# Tuning a minibinder against a PadR family regulator

The target is a PadR family transcriptional regulator from Solirubrobacterales.

Target sequence: MAVRLSPFSYVILVLVGRGGAGPHDLRRMAEAGRVYWDAAPSQWYAEPKRLEKLGLLSSRKEPGRTRQRTHYDLTPAGVEALEGWVRTPTALPRMQQEAIVRVLAADLVDHAAILEGLAPLADELATADAEIRHALEVARSLPERRRLLEINHRYAARLIELQREWLQEARAELA

Starting binder sequence: GLTRDEIYKAIYEELDSRKDKLTFSELIDALVDKVEEIVDEDDPLMQDALDLVQKIKDSGQFDFTEEQFFDFANR

Predicted starting complex, target first:
């Protein structure tokens, strides 16, 4: 059965995977990889519930530290949806990079103002670099998906490195 | 479960205590982690709490007095 789903729906199905996951796990998986999806935090709770209502996920409650937690698993219909989806053409990713646009504004406004606004990005990129290095370490402890996670995490690490190098060049040019 | 005001106060306290120690992205993650710690997944207030964190993220504002924070949150 083919159900019309958003790309975010399929991201959830893939991240749930063979092992299952709760909504907090899904959010952290997406953040650790930095390459999967950027979604408002509430969507990580809402979308799995919707997919369960559609029969693509099933759930059970598990004890947490102080509260019950939901654990989602793929259903056969969820696997069928993934099989259909992976056969569709993959789109060119959309990339929107505010920092590049700010640098282009250097012929309109003061360089010092641009540099002041860019400075926090250096810290953000250093944090992202540390996070992806940690994600690579975590992937080594997840043997079922390790090689697939490493392919994606190495891509993310190279992207972060390129952004850091570019930012250094841009700041030097505007100094 | 906690009331809306108790949840908002917990978010404020996490924000105020961590804002000088973390990058903006790390701070937003810490706020989501706090909400996940104190709010049940099935509580209708989960969405409200996480939407407040998104509102903070969208605003870029993280310096508040407690009164300013509640005014911001309730707008």
């Amino acid at each position: 059965m083919a159900v019309r789903l958003s790309p975010f729906s399929y991201v959830i199905l893939v991240l749930v995977g063979r092992g299952g996951a709760g909504p907090h796990d899904l959010r952290r998986m997406a953040e650790a990889g930095r390459v999967y999806w950027d979604a408002a935090p509430s969507q990580w709770y809402a979308e799995p519930k919707r997919l369960e209502k559609l029969g693509l996920l099933s759930s059970r409650k598990e004890p947490g530290r102080t509260r019950q937690r939901t654990h989602y698993d793929l259903t056969p219909a969820g696997v069928e949806a993934l099989e259909g989806w992976v056969r569709t053409p993959t789109a060119l990713p959309r990339m929107q990079q505010e920092a590049i646009v700010r640098v282009l504004a250097a012929d309109l406004v003061d360089h010092a103002a641009i540099l002041e606004g860019l400075a926090p990005l250096a810290d953000e990129l250093a944090t992202a670099d540390a996070e992806i290095r940690h994600a690579l370490e975590v992937a080594r402890s997840l043997p079922e998906r390790r090689r697939l996670l490493e392919i994606n995490h190495r891509y993310a690490a190279r992207l972060i490195e390129l952004q850091r190098e570019w930012l250094q060049e841009a700041r030097a040019e505007l100094a | 479960g906690l009331t809306r005001d108790e949840i908002y106060k917990a978010i404020y306290e996490e924000l105020d205590s961590r804002k000088d120690k973390l990058t903006f992205s790390e701070l937003i993650d810490a706020l989501v982690d706090k909400v996940e710690e104190i709010v049940d997944e099935d509580d209708p207030l989960m969405q409200d709490a996480l939407d407040l964190v998104q509102k903070i993220k969208d605003s870029g504002q993280f310096d508040f007095t407690e009164e300013q924070f509640f005014d911001f949150a309730n707008r």

All structures and binding effects here come from computation, not measurement.

## Step 1: D29N and D42W

The binder's D29, in helix 2, sits near the like-charged target residues E31 and E131, while its loop residue D42 forms a salt bridge with target K61. Together, D29N and D42W have a neutral predicted influence on binding, so the starting design remains the running best.

N29 only grazes target R27 and E31, and W42 rests against target K61 and Q68. Reduced repulsion and new packing may offset the lost salt bridge.

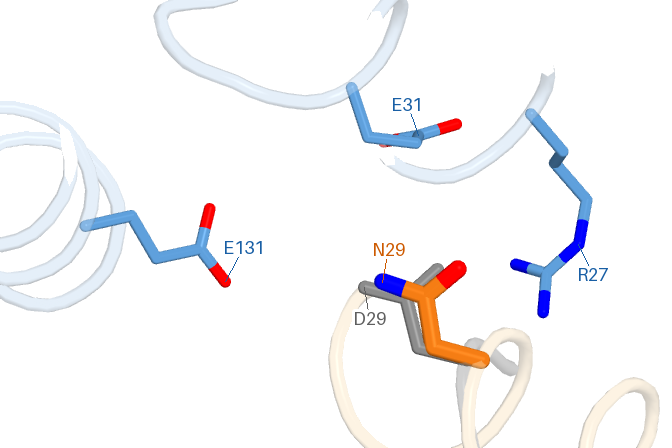
D29N near target R27, E31 and E131, with the old side chain in gray, the new one in orange and target residues in blue. In every panel, a dashed line is a polar contact in that particular model; a bond that most other predictions lack is treated as absent in the text.

## Step 2: E26Q and M46F

The binder's E26 touches target T127, and M46, in helix 3, touches target Y45. Predicted binding under E26Q and M46F is improved, and this variant becomes the running best.

Both residues keep their partners. Elsewhere, binder E41 gains a salt bridge with target K61, while binder D40 loses target R67. Phenylalanine may fit the tyrosine ring better, and glutamine removes a charge from an acidic area, but this step cannot separate the two.

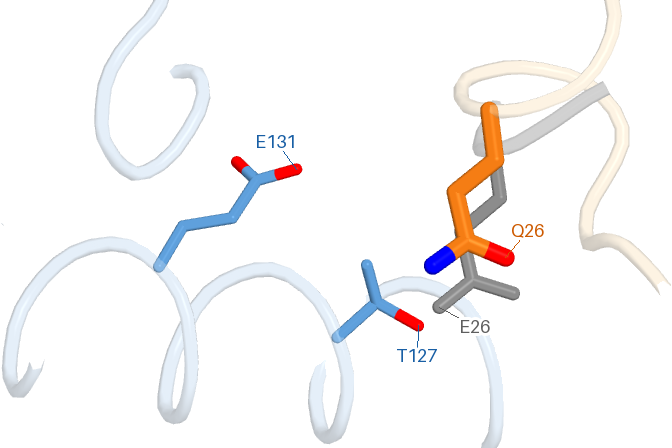
E26Q with target T127 and E131.

## Step 3: F24A and S25D

At the start of helix 2, the binder's F24 and S25 both hydrogen-bond to target E124 through the backbone, and the serine side chain adds another bond. The F24A/S25D variant is predicted to lose affinity and is set aside.

A24 keeps its backbone bond. D25 pairs with target R34, which binder D29 loses, but gives up both bonds to E124 and puts a negative charge beside it. That is a plausible cost, though removing the phenylalanine may also matter.

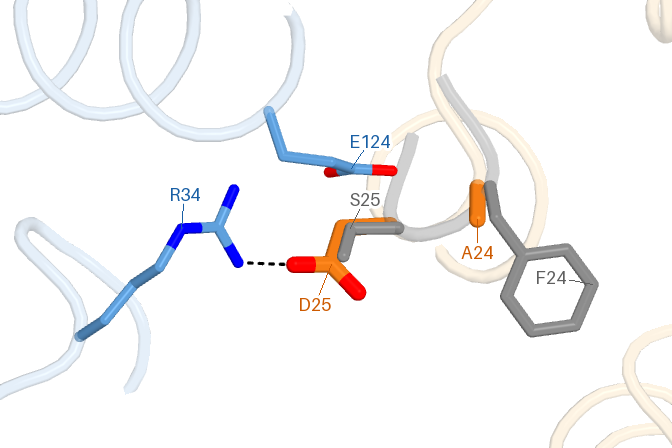
S25D and F24A with target R34 and E124.

## Step 4: Q47M

The binder's Q47, in helix 3, touches target S42. With Q47M, the binder is expected to bind more tightly, and the swap joins the running best.

Methionine reaches target Y45 and A46 as well as S42, and binder D40 recovers its salt bridge with target R67. A flexible, nonpolar side chain probably covers this patch better than an amide does.

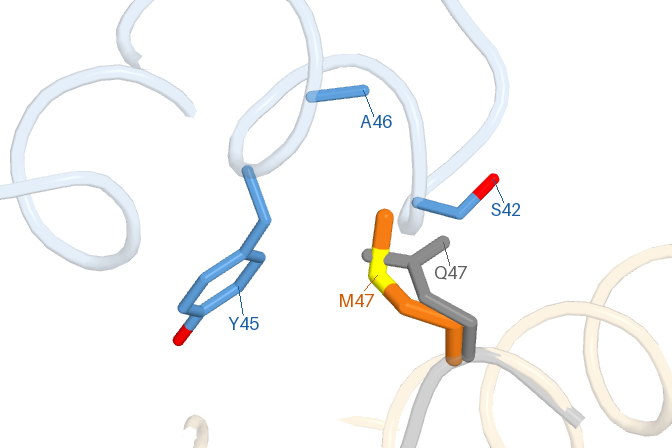
Q47M with target S42, Y45 and A46.

## Step 5: V32T

The binder's V32, in helix 2, lies against target R27 and P41. The prediction for V32T is that binding is flat, so valine stays.

Threonine, similar in shape but more polar, keeps R27 and loses P41. That proline contact appears to contribute little from this position.

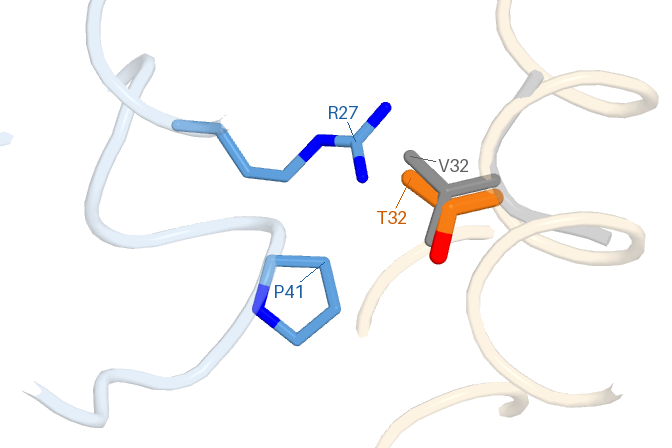
V32T with target R27 and P41.

## Step 6: S25K and Q26T

The binder's S25 hydrogen-bonds to target E124, and Q26 touches target T127. In the model, S25K with Q26T disfavors binding, and neither is kept.

K25 retains the backbone bond but lies against target R34 without forming a salt bridge to E124. T26 hardly reaches T127. The missing serine hydroxyl may be the cost, although either swap could contribute.

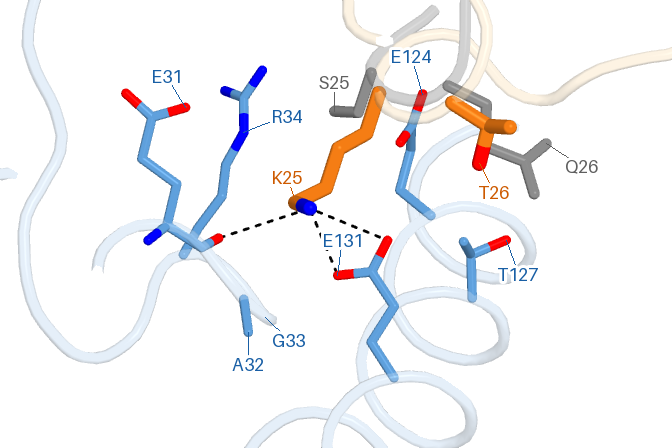
S25K and Q26T with target residues including R34, E124 and T127.

## Step 7: E37M and M47D

The binder's E37 bonds to target R67 through its backbone, and M47 covers target S42, Y45 and A46. Computed binding under E37M and M47D is impaired, leaving the running best unchanged.

M37 preserves the backbone bond, whereas D47 only brushes S42. A short, charged side chain seems a poor substitute for methionine here, though E37M may share the blame.

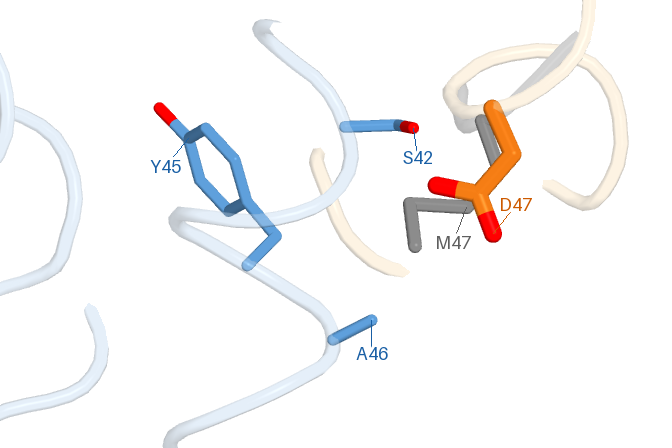
M47D with target S42, Y45 and A46.

## Step 8: Q54F

The binder's Q54, in helix 3, rests on target A40 and P41. The Q54F variant suffers a large loss of predicted affinity and is dropped.

Phenylalanine touches only P41. Farther away, binder S25 loses its backbone bond to target E124, and binder D29 its salt bridge with target R34. The bulky ring may shift how the whole binder sits.

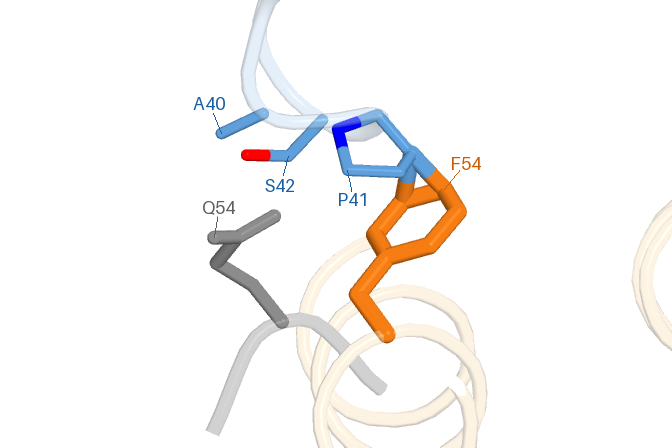
Q54F with target A40, P41 and S42.

## Step 9: E41K and D51Q

The binder's loop residue E41 forms a salt bridge with target K61, hydrogen-bonds to target T70 and touches target Y45 and R69. Its D51, in helix 3, hydrogen-bonds to target S42. With E41K and D51Q, the binder is modelled to bind far more loosely, so both are discarded.

K41 retains only Y45, Q51 finds no stable partner, and binder D42 also loses target K61. Reversing a charge beside the target's lysine and arginine probably disrupts the loop's network, though its effect is not isolated.

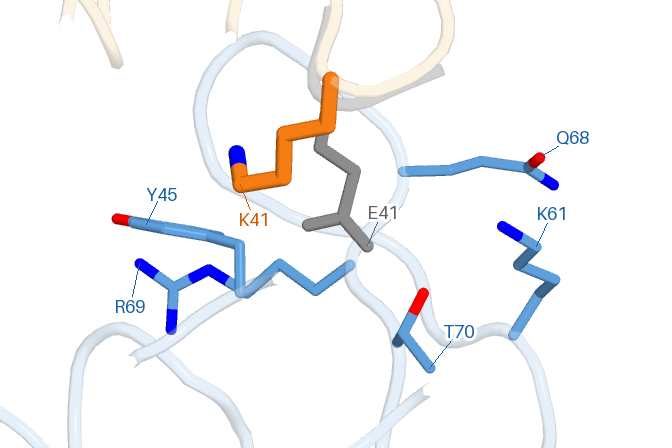
E41K with target Y45, K61, R69 and T70.

## Step 10: K57R and D58E

In helix 3, the binder's K57 forms a salt bridge with target D38, while D58 has no lasting target contact. For K57R with D58E, predicted binding is up, and both enter the running best.

R57 keeps the salt bridge and E58 remains unengaged, so the contacts do not explain the gain. Arginine's broader charged group or glutamate's greater helix propensity might help.

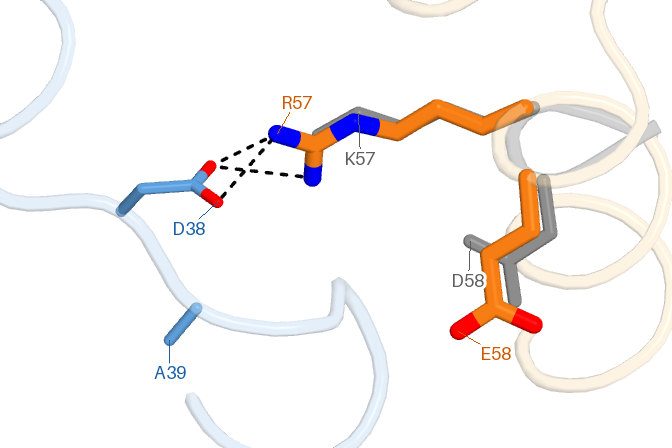
K57R and D58E with target D38 and A39.

## Step 11: I38T and L50D

The binder's I38 makes a backbone bond to target R67, and L50 nestles against target P41, S42 and Y45. Together, I38T and L50D are predicted to disfavor binding strongly, and are not retained.

The variant cannot be placed reliably on the target, so its contacts are unknown. Burying a charge in place of leucine is probably costly, and losing isoleucine could also unsettle the binder's fold.

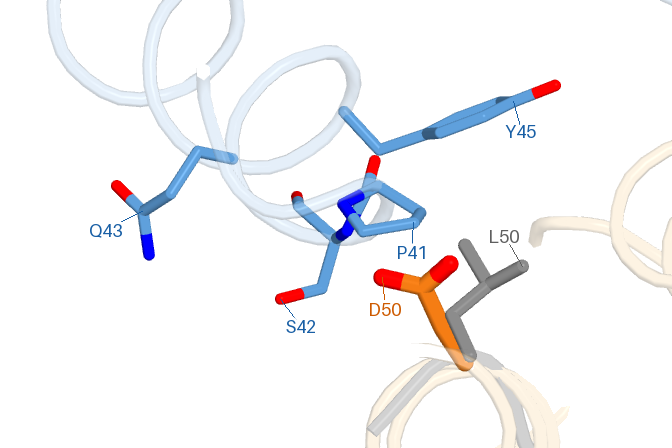
L50D, with the variant laid onto the earlier design's pose, beside target P41, S42, Q43 and Y45.

## Step 12: E37P and D51S

The binder's E37 has a backbone bond to target R67, and D51 hydrogen-bonds to target S42. Modelled binding under E37P and D51S is impaired, so the running best stands.

P37 keeps its bond and adds one to target T66, but S51 loses S42. Binder E41 leaves target Y45, and both it and binder D42 engage target K49. The lost S42 bond or proline's strain on the helix may outweigh these additions.

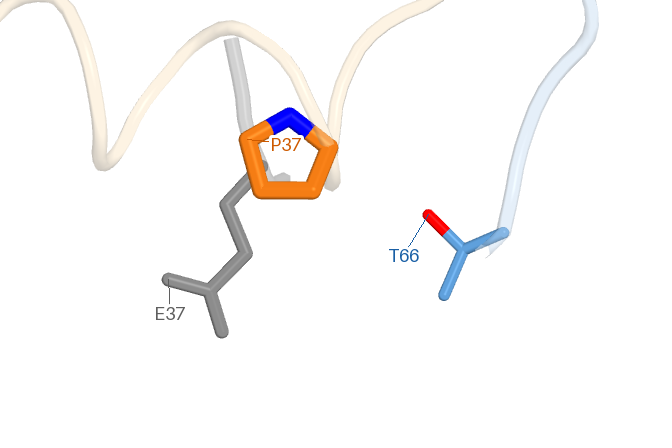
E37P with target T66.

## Step 13: E37L and R57G

The binder's E37 bonds through its backbone to target R67, while R57 pairs with target D38. The E37L/R57G variant loses computed affinity and is left behind.

L37 preserves the backbone bond and touches target T66, but G57 has no partner. Glycine removes the salt bridge and may loosen helix 3. Position 37 is never changed alone, so its share is uncertain.

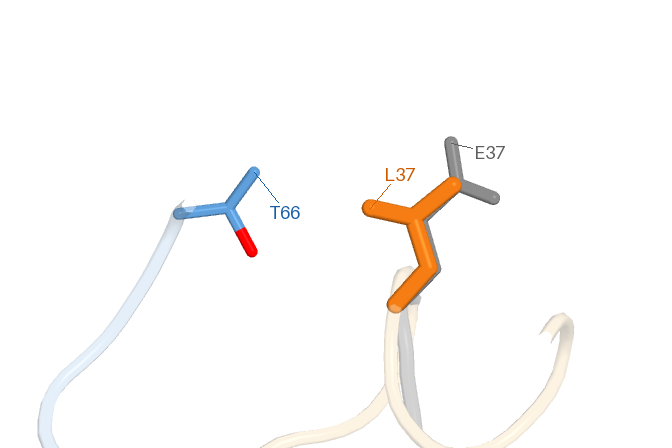
E37L with target T66.

## Step 14: Q26A

The binder's Q26 lies against target T127. With Q26A, the binder is expected to bind about as before, and glutamine is retained.

Alanine loses the contact, suggesting that it is dispensable. The gain in step 2 therefore more likely reflects M46F, removal of the charge at 26, or both.

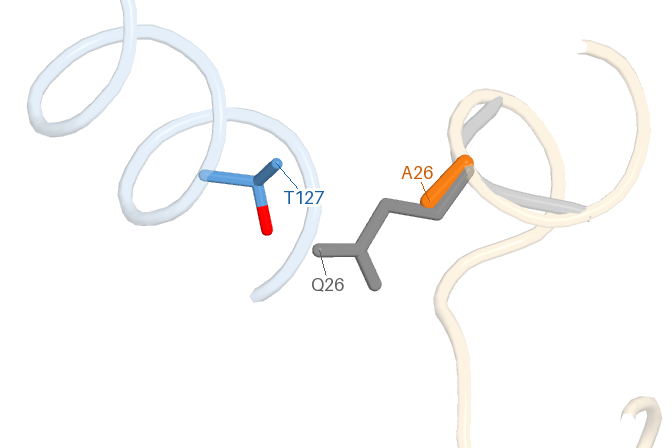
Q26A with target T127.

## Step 15: E36M

The binder's E36, in helix 2, touches and hydrogen-bonds to target H24 and Y45. The call for E36M is that predicted binding is down, so glutamate stays.

Methionine still touches H24 but makes neither hydrogen bond. Salt bridges from binder D33 to target R27 and from binder E41 to target K61 also disappear. This site appears to need a hydrogen-bond acceptor more than nonpolar bulk.

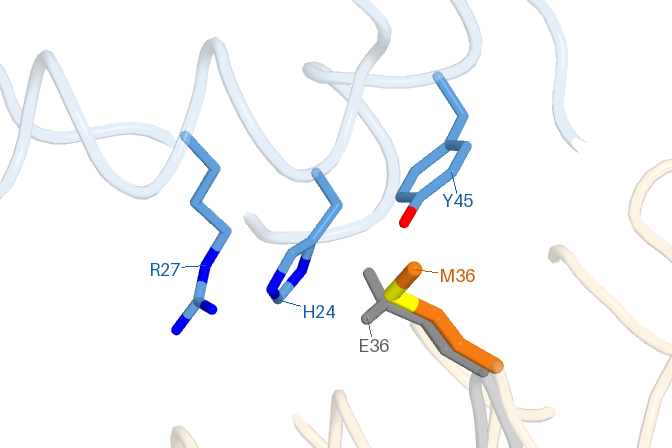
E36M with target H24, R27 and Y45.

## Step 16: S25G

The binder's S25 holds target E124 through both backbone and side chain. S25G is computed to disfavor binding and is not carried forward.

Only the backbone bond survives. All three replacements tried here lose the side-chain bond, which suggests that the hydroxyl matters, although glycine's flexibility may add to the cost.

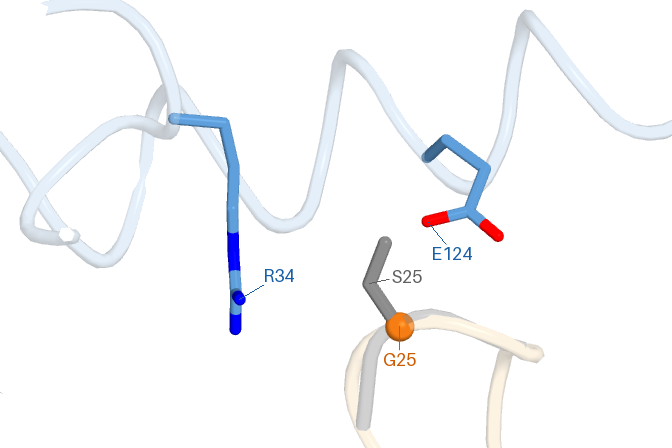
S25G with target R34 and E124.

## Step 17: F46T

The binder's F46 leans on target Y45. Predicted binding under F46T is impaired, and phenylalanine stays.

Threonine makes no persistent target contact, probably because it is too short to reach the tyrosine. This supports a large nonpolar residue here, without showing that phenylalanine beats methionine.

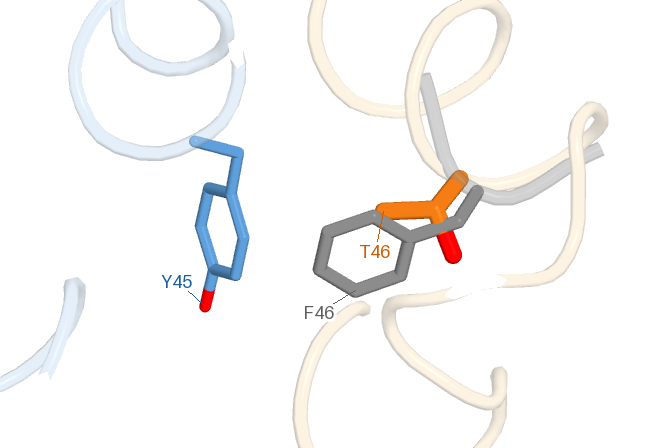
F46T with target Y45.

## The resulting design

The best design overall carries E26Q, M46F, Q47M, K57R and D58E. It is predicted to bind far better than the starting design, with a confidently modelled interface.

Final binder sequence: GLTRDEIYKAIYEELDSRKDKLTFSQLIDALVDKVEEIVDEDDPLFMDALDLVQKIRESGQFDFTEEQFFDFANR

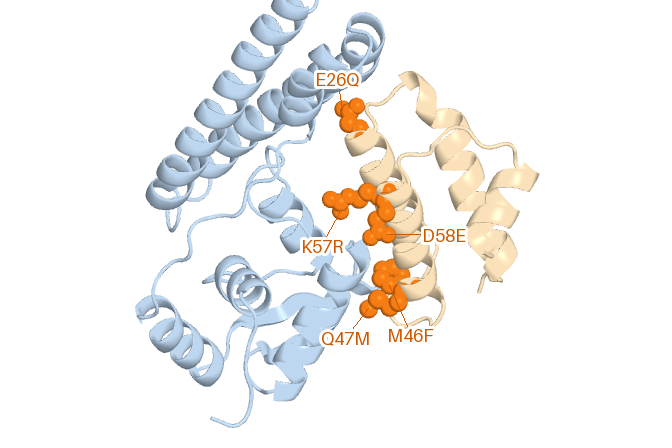
The final complex, with the target in pale blue, the binder in pale orange and side chains that differ from the start as orange spheres.

## What this target wants

The predictions favor nonpolar side chains from helix 3 around target Y45: phenylalanine at binder position 46, methionine at 47 and, probably, leucine at 50. Glutamine at binder position 54 fares much better than a bulky aromatic ring.

Around this patch, they favor specific polar partners: binder S25 for target E124, and binder E36 for target H24 and Y45. Paired swaps also point to binder E41 for target K61 and T70, binder D51 for target S42, and binder R57 for target D38. Binder positions 26 and 32 tolerate alanine and threonine, respectively.

The predictions argue against short or charged residues facing the Y45 patch, a positive charge at binder position 41, and swaps that sacrifice the side-chain hydrogen bonds at binder positions 25 and 36.